Engineer: The target is a bAvd-like domain-containing protein from Planctomycetota, possibly just one domain of it.

Target sequence: MAKPTDPPVVLIKWYDFTKWLLDRVDGFPKNQRFIFGQRLTDHALDILELLVEAAYSRRKSDLLATANRKIEMLRWLLRLAQERNLLSGKQYEFSCRGVTECGRMVGGWWKQSSSKESVGDAPPQTSV

Starting nanobody: EVQLVESGGGLVQAGGSLRLSCVASGISFDGSYNAWYRQPPGNERDWVATILKSYTRYADSVKGRFTVSRDNAKNTLYLQMNSLEPEDTATYYCWDLAEGIWGQGTLVTVSS

A model of the two together, with the target as the first chain:
């Protein structure tokens, strides 16, 4: 049996970003947590779940495409959160950097998983 | 050494209840992304429930019947399973995202 592989880097980064975001939402006024806060947390957790499934599934392309679309929606939700004074300007800037970094990684992973190959889902070959 | 050990499985009649436990050693569950999965006989592992901090998520097939919880002082993850149905028969696994590790599983059999 092959050894278990470490989680993909983007999964760990999104996991860390999600934990940060949940802490921010926990600080929202109570009346905002159940309306706007829930939308933020649902998107972040949906994306995390998609990335977990993609890490351990042979059919990655649709999962990563969906994750990418949800990341784009989350950018808009974060902008709205800042405009409603639910995130400070510095918190919003931090969130933009985190989402942009992870978005680039998901996009790259998606292109790699969908590029021209439909020849099985075998692991990448190692060659010297 | 990092280990996850599940317990609490067994045979139960349809409509019954069981509570599964997963005890971690070598890692802390506090603030972690932990999940329950299940593998029905002859099938792939399916996601059941997730807990991250105080936030919980459930597969549609178990919503309203199953509850995931965690006792950080005991370093233990729980799955309360109510209104069990024969299709809930599976080996149930505890999972930790940060370490990428699984427990050995505990068998739940639901008879009609």
């Amino acid at each position: 049996m092959a050894k278990p592989t470490d989680p993909p880097v983007v999964l760990i980064k999104w996991y860390d970003f999600t934990k940060w975001l949940l802490d921010r939402v926990d600080g929202f006024p109570k009346n905002q947590r159940f309306i706007f806060g829930q939308r933020l947390t649902d998107h972040a957790l949906d994306i995390l779940e998609l990335l977990v499934e993609a890490a351990y599934s042979r059919r990655k392309s649709d999962l990563l495409a969906t994750a990418n679309r949800k990341i784009e929606m989350l950018r808009w939700l974060l902008r709205l959160a800042q405009e409603r004074n639910l995130l400070s300007g510095k918190q919003y800037e931090f969130s933009c950097r985190g989402v942009t970094e992870c978005g680039r990684m998901v996009g790259g992973w998606w292109k790699q998983s969908s590029s021209k190959e439909s020849v099985g889902d075998a692991p990448p070959q190692t060659s010297v | 050494e990092v280990q996850l050990v599940e317990s609490g499985g067994g045979l139960v009649q349809a409509g019954g209840s069981l509570r599964l436990s997963c005890v971690a050693s070598g890692i802390s569950f506090d603030g972690s992304y932990n999940a329950w999965y299940r593998q029905p006989p002859g099938n792939e592992r399916d996601w059941v429930a997730t807990i991250l901090k105080s936030y919980t998520r459930y597969a549609d097939s178990v919503k309203g019947r199953f509850t995931v919880s965690r006792d950080n002082a005991k370093n233990t993850l729980y799955l309360q399973m109510n209104s069990l149905e024969p299709e809930d028969t599976a080996t149930y696994y505890c999972w930790d995202l940060a370490e990428g590790i699984w427990g050995q599983g505990t068998l739940v059999t639901v008879s009609s």

How does the nanobody sit?

Analyst: It lies across a helical face. The structures and binding effects here are all predictions and may be mistaken, and numbering runs sequentially along each chain.

In CDR1, Tyr33 rests on target Tyr15 and Leu48, with a backbone hydrogen bond to Tyr15. In CDR2, Leu52 and Lys53 cover target Lys19 and Leu22, and Lys53 pairs with Asp23. The binder's Tyr55 meets target Thr41 and Leu45, while its Arg57 lies against Leu45 and forms salt bridges with Asp46 and Glu49. In CDR3, Trp95 touches target Val52 and Tyr56, and Leu97 touches target Leu11, Tyr15 and Leu48.

Each trial changes the binder and is compared with the parent, the best design so far.

Engineer: The first trial is G31A with L97V. Gly31 only grazes target Tyr15 and Lys19, while Leu97 has those hydrophobic contacts. What happens?

Analyst: It comes out behind in the prediction. Val97 no longer reaches target Leu48, and binder Tyr55 slips off target Leu45. The shorter valine may fill the space less well, though Ala31 could contribute.

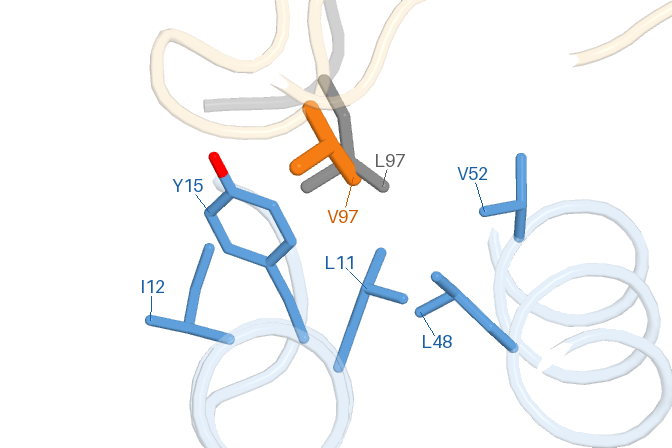
L97V near target Leu11, Tyr15 and Leu48, with the old side chain gray, the new one orange and target residues blue. Only one of the repeated predictions is pictured each time, with dashes for its possible hydrogen bonds; the discussion ignores those that don't recur across predictions.

Engineer: What about S32T, K53R, S54K and G100Q? Ser32 brushes target Tyr15, Lys53 pairs with Asp23, and Ser54 and Gly100 have no stable contacts.

Analyst: The modelled interface improves, so this becomes the parent. Arg53 keeps the salt bridge, Lys54 approaches target Asp26, and Gln100 reaches target Pro7 and Pro8. Binder Arg57 also picks up target Asp42. Extra reach and complementary charge probably help, but no change is isolated.

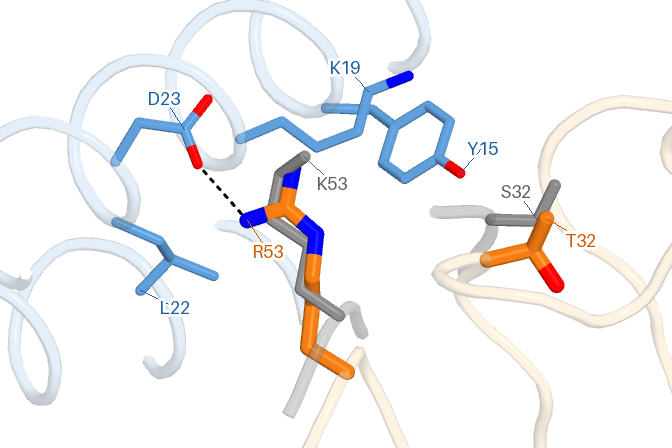
K53R and S32T near target Tyr15, Lys19 and Asp23.

Engineer: And Y55F with R57K? Tyr55 now touches target Leu22, Thr41 and Leu45, and Arg57 pairs with Asp42, Asp46 and Glu49.

Analyst: That variant is predicted to bind more weakly. Phe55 retains only target Leu22, and Lys57 pairs only with Asp46. Lysine's compact charged tip probably cannot span the acids as arginine's broad guanidinium does. Binder Asp46 also sits near the like-charged target Glu53.

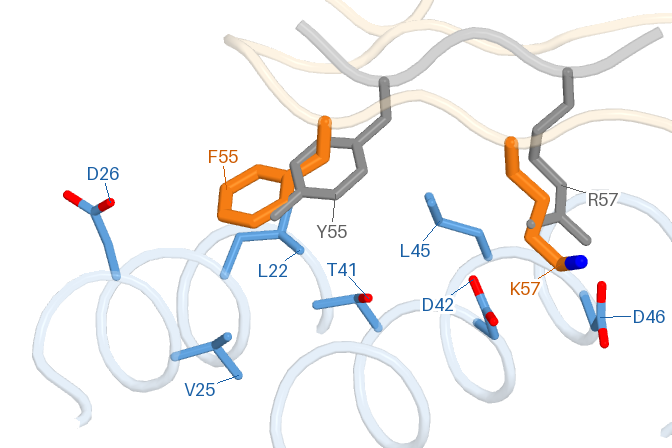
R57K and Y55F near target Leu22, Leu45 and Asp46.

Engineer: Take Y33W and L97S. Both old residues lie against target Tyr15 and Leu48, and Tyr33 also touches Val52.

Analyst: The calculation strongly disfavors them and gives no reliable placement. Tryptophan may crowd this patch, while small, polar serine would leave hydrophobic surface uncovered.

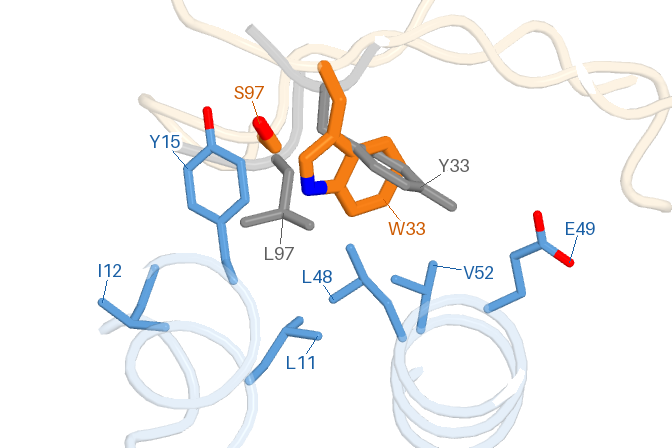
Y33W and L97S overlaid on the parent's pose, near target Tyr15 and Leu48.

Engineer: How do Y55M and R57I fare, replacing the ring by target Leu22 and the charge facing Asp42, Asp46 and Glu49?

Analyst: By the model, this design is much less likely to bind, and its position is uncertain. Isoleucine cannot form salt bridges, a plausible cost alongside losing the ring.

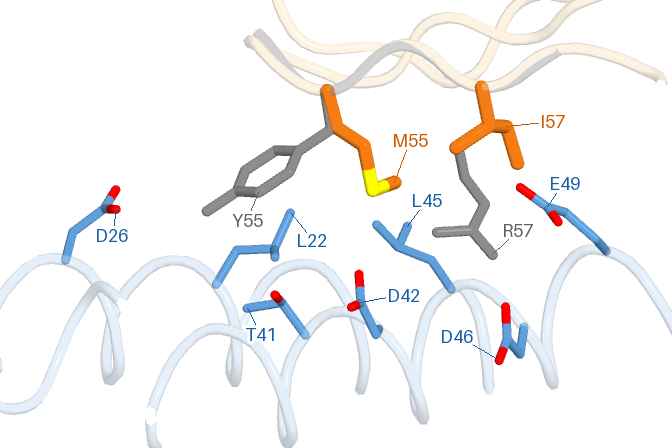
R57I and Y55M overlaid on the parent's pose, near target Leu22, Asp46 and Glu49.

Engineer: Consider Y33W, Y55F, L97P and A98R. Tyr33 and Leu97 share target Tyr15 and Leu48, Tyr55 covers Leu22, Thr41 and Leu45, and Ala98 skims Ile12 and Tyr15.

Analyst: It falls far behind in the prediction, without a dependable pose. Both residues covering target Leu48 are reshaped, and proline may distort CDR3, but the causes cannot be separated.

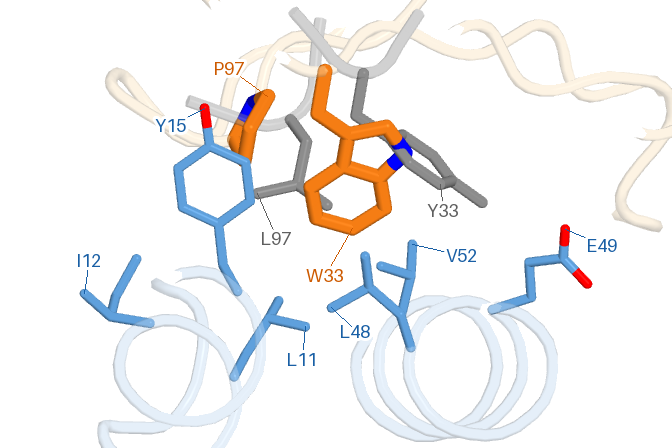
Y33W and L97P near target Tyr15, Leu48 and Val52.

Engineer: What of D30E and A98P? Asp30 has no lasting contact, and Ala98 has that light touch on target Ile12 and Tyr15.

Analyst: The calculation favors this pair, and both carry forward. Pro98 settles against target Tyr15, although binder Tyr33 loses target Val52. Proline stacks well on aromatic rings and may steady the loop. Glu30 makes no contact, but an indirect contribution remains possible.

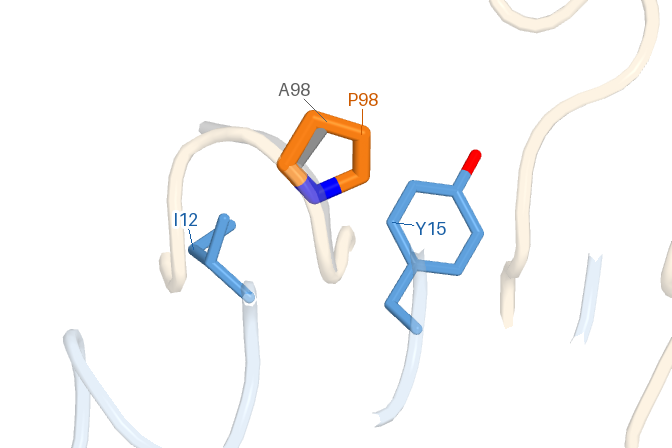
A98P beside target Ile12 and Tyr15.

Engineer: Next come G31E, T50V, R53L and P98G. Gly31 grazes target Tyr15, Thr50 grazes Glu49, Arg53 meets Lys19 and Asp23, and Pro98 rests on Tyr15.

Analyst: Predicted binding is far weaker, with no trustworthy arrangement. Leucine cannot pair with target Asp23, and glycine gives up proline's ring and rigidity. Either could matter, as could the other changes.

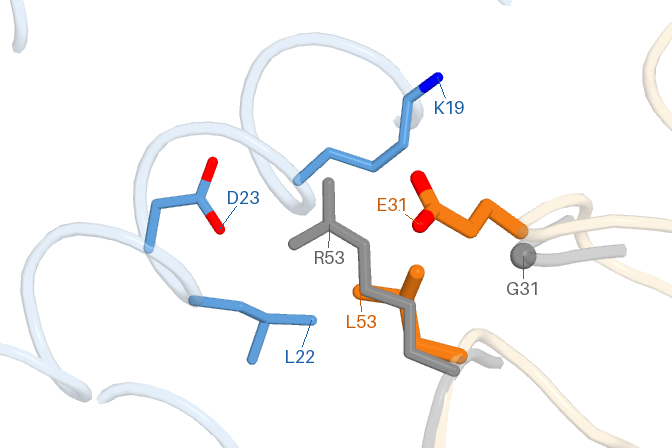
R53L and G31E near target Lys19, Leu22 and Asp23.

Engineer: And Y33L, R57K, W95Q and P98T? Tyr33 and Pro98 touch target Tyr15, Arg57 spans the acids, and Trp95 covers Val52 and Tyr56, hydrogen bonding to the latter.

Analyst: The modelled interface deteriorates sharply. Leu33 still meets target Tyr15 and Leu48, but Gln95 and Thr98 hardly engage, and Lys57 again pairs only with target Asp46. Lost ring packing and salt bridges probably add up.

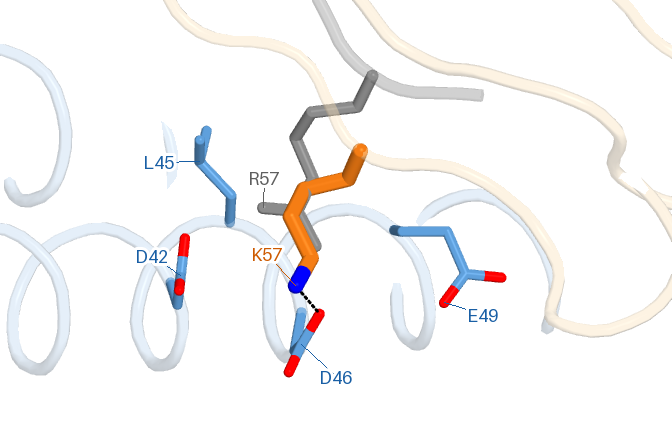
R57K near target Asp42, Leu45, Asp46 and Glu49.

Engineer: Suppose we take G31N, Y33F, L52F and L97P. Gly31 brushes target Tyr15, Tyr33 and Leu97 cover Tyr15 and Leu48, and binder Leu52 touches target Leu22.

Analyst: This is heavily disfavored by the calculation, which finds no convincing pose. Phe52 may be too bulky, or Pro97 may bend the loop unsuitably, but no contacts are available to tell.

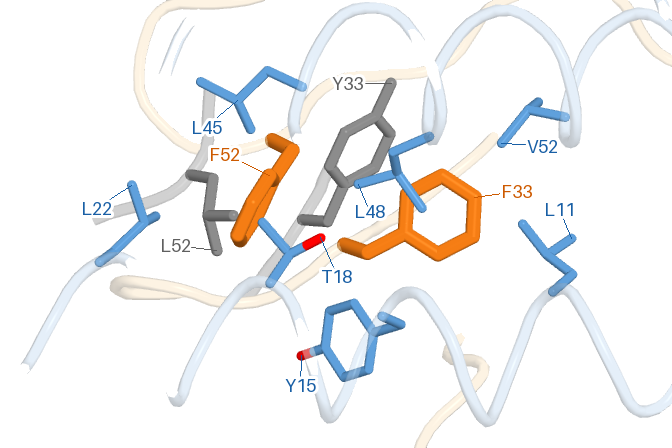
Y33F and L52F near target Tyr15, Leu22 and Leu48.

Engineer: What follows from Y33R, R53K and L97V? Tyr33 and Leu97 sit on target Tyr15 and Leu48, and Arg53 pairs with Asp23.

Analyst: The model rates binding much less likely and cannot place the nanobody reliably. Lys53 and Val97 have each appeared in designs with defined poses, so suspicion falls on Arg33, a charge facing a hydrophobic patch.

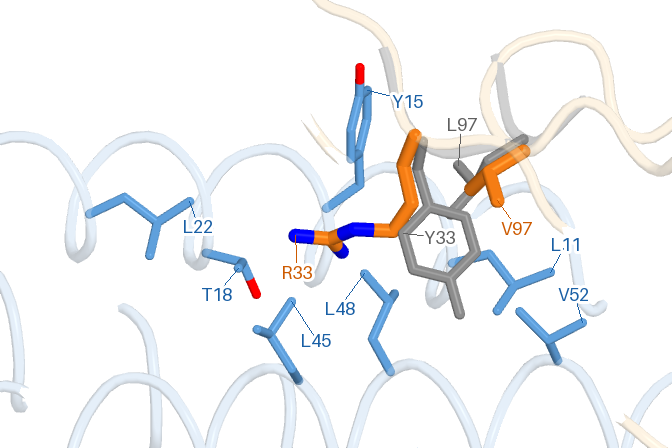
L97V and Y33R overlaid on the parent's pose, near target Leu11, Tyr15 and Leu48.

Engineer: How about Y33R, R57Y, W95V and P98W? The old residues touch, respectively, target Tyr15 and Leu48, the acidic cluster, Val52 and Tyr56, and Tyr15.

Analyst: The variant trails far behind in the prediction, its placement unresolved. It alters packing and charge pairing across all the CDRs, so it says little about any single position.

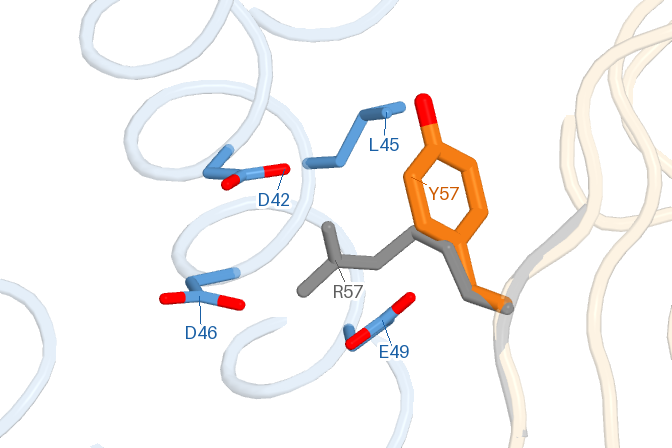
R57Y overlaid on the parent's pose, near target Asp42, Asp46 and Glu49.

Engineer: Then K54R and Y55R? In this parent, Lys54 pairs with target Asp26, and Tyr55 covers Leu22, Thr41 and Leu45.

Analyst: Binding is predicted to be weaker. Arg55 takes over target Asp26 and keeps Leu22 but loses Thr41 and Leu45, while Arg54 is left without a partner. Apparently the salt bridge merely moves, at the expense of packing.

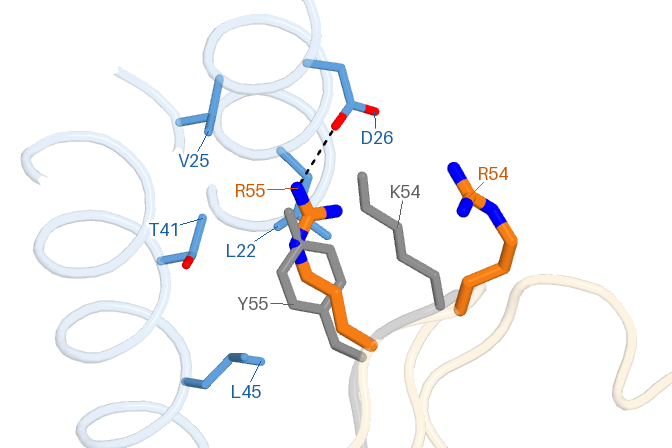
Y55R and K54R near target Leu22, Asp26 and Leu45.

Engineer: Take Y33F, L52F, R53P and Y55K. Tyr33 touches target Tyr15 and Leu48, Leu52 and Tyr55 share target Leu22, and Arg53 meets Lys19 and Asp23.

Analyst: The modelled interface deteriorates badly, and the nanobody shifts. Phe33 keeps its partners and adds target Leu45, but Pro53 loses contact, Phe52 moves to target Glu49, and Lys55 pairs with target Asp46 and Glu49. These contacts seemingly cannot replace CDR2's hold around target Leu22 and Asp23.

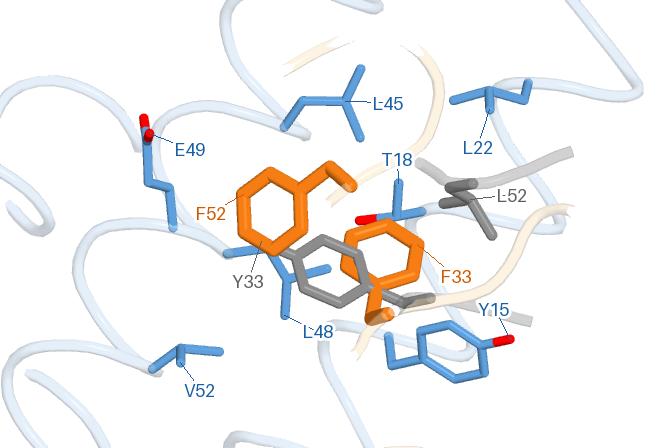
Y33F and L52F near target Tyr15, Leu22 and Glu49.

Engineer: What about F29L, E99S and Q100F? Phe29 and Glu99 have no settled contacts, and Gln100 now only skims target Pro7, Pro8, Leu11, Ile12 and Tyr56.

Analyst: This comes out ahead in the prediction and becomes the parent. Phe100 nestles against target Thr5 through Pro8, plus Leu11, Ala55 and Tyr56. Binder Leu97 trades target Leu48 for Leu11. Leu29 and Ser99 stay out of contact, so the ring filling a largely nonpolar niche is the likeliest explanation, though it is not tested alone.

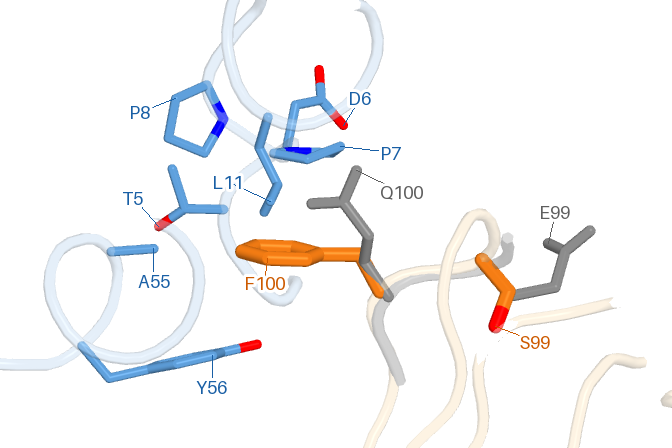
Q100F and E99S near target Pro7, Pro8, Leu11 and Tyr56.

Engineer: And L52I, L97V and F100Y? Leu52 touches target Leu22, Leu97 touches Leu11 and Tyr15, and Phe100 occupies that niche.

Analyst: The calculation disfavors the combination. Ile52 adds target Tyr15 and Val97 keeps its partners, but Tyr100 loses target Thr5, Ala55 and Tyr56. Binder Trp95 loses target Tyr56 too. The added hydroxyl may keep the ring from seating as well.

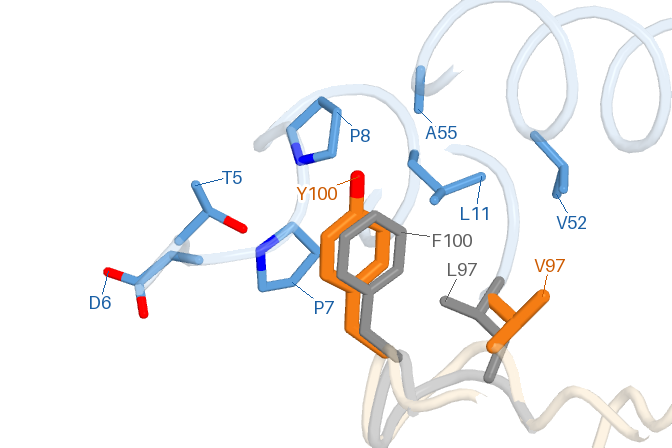
F100Y and L97V near target Pro7, Leu11 and Ala55.

Engineer: Consider L52E, Y55L and R57E. Leu52 and Tyr55 cover target Leu22, Tyr55 now hydrogen bonds to Asp26, and Arg57 pairs with Asp46 and Glu49.

Analyst: It is predicted to bind far more weakly, with no credible pose. Glu57 would face like charges, Glu52 would put charge against a leucine, and Leu55 lacks the hydrogen-bonding hydroxyl.

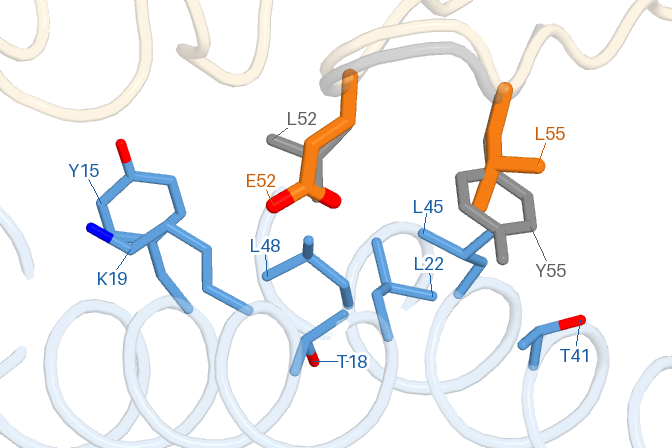
L52E and Y55L overlaid on the parent's pose, near target Leu22, Thr41 and Leu45.

Engineer: What happens with L52I and F100H, again replacing the leucine on target Leu22 and the ring between Pro7 and Tyr56?

Analyst: By the model, it is less likely to bind. His100 hydrogen bonds to target Tyr56 but packs only against that residue and Pro7. A smaller, more polar ring probably fills the niche poorly. However, Ile52, which again adds target Tyr15, accompanies both replacements of Phe100 and may share the cost.

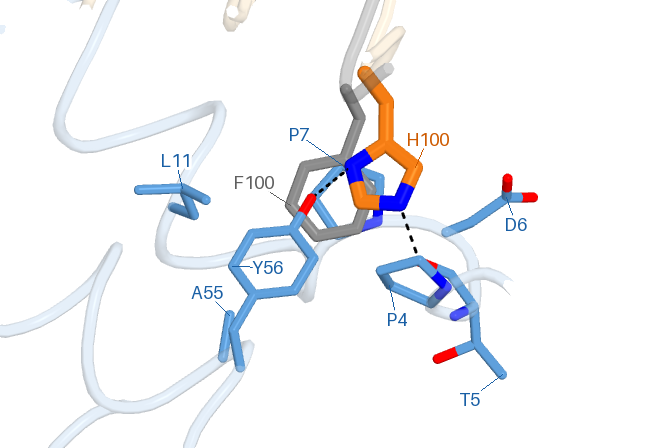
F100H near target Pro7, Leu11 and Tyr56.

Engineer: Which design is best overall, and what does this target want?

Analyst: The best carries F29L, D30E, S32T, K53R, S54K, A98P, E99S and Q100F. It comes out far ahead of the start in the prediction, with a confidently modelled interface.

Its sequence: EVQLVESGGGLVQAGGSLRLSCVASGISLEGTYNAWYRQPPGNERDWVATILRKYTRYADSVKGRFTVSRDNAKNTLYLQMNSLEPEDTATYYCWDLPSFIWGQGTLVTVSS

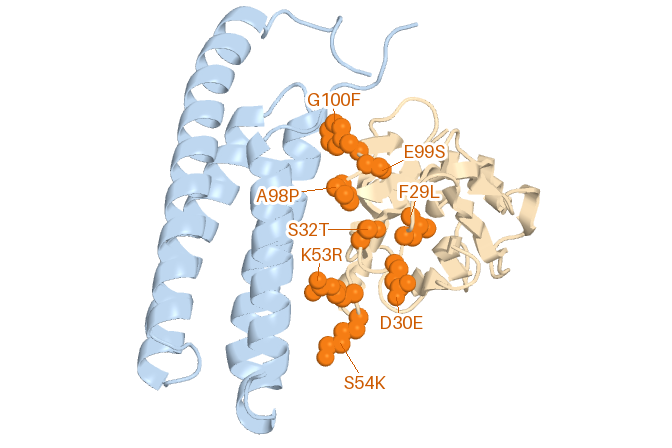
The whole final complex, with the target pale blue, the binder pale orange and side chains that differ from the start as orange spheres.

Analyst: The predictions favor close hydrophobic packing bordered by positive charge. Binder Tyr33, Leu97 and Pro98 gather around target Tyr15, and binder Leu52 and Tyr55 cover target Leu22. Position 95 suits a large aromatic against target Val52 and Tyr56, and position 100 suits a nonpolar ring between the target's proline-rich loop and Tyr56.

For charge, they favor binder Arg53 facing target Asp23, Lys54 facing Asp26, and Arg57 spanning Asp46 and Glu49. The framework also contributes, with binder Glu44 pairing with target Arg58, Trp47 meeting Glu49, and Trp102 meeting Tyr56.

Since changes come in groups, individual preferences remain inferences. The predictions argue against charge at binder positions 33 and 52, replacing Tyr55 or Arg57, shrinking Trp95 or Leu97, and more polar rings at position 100.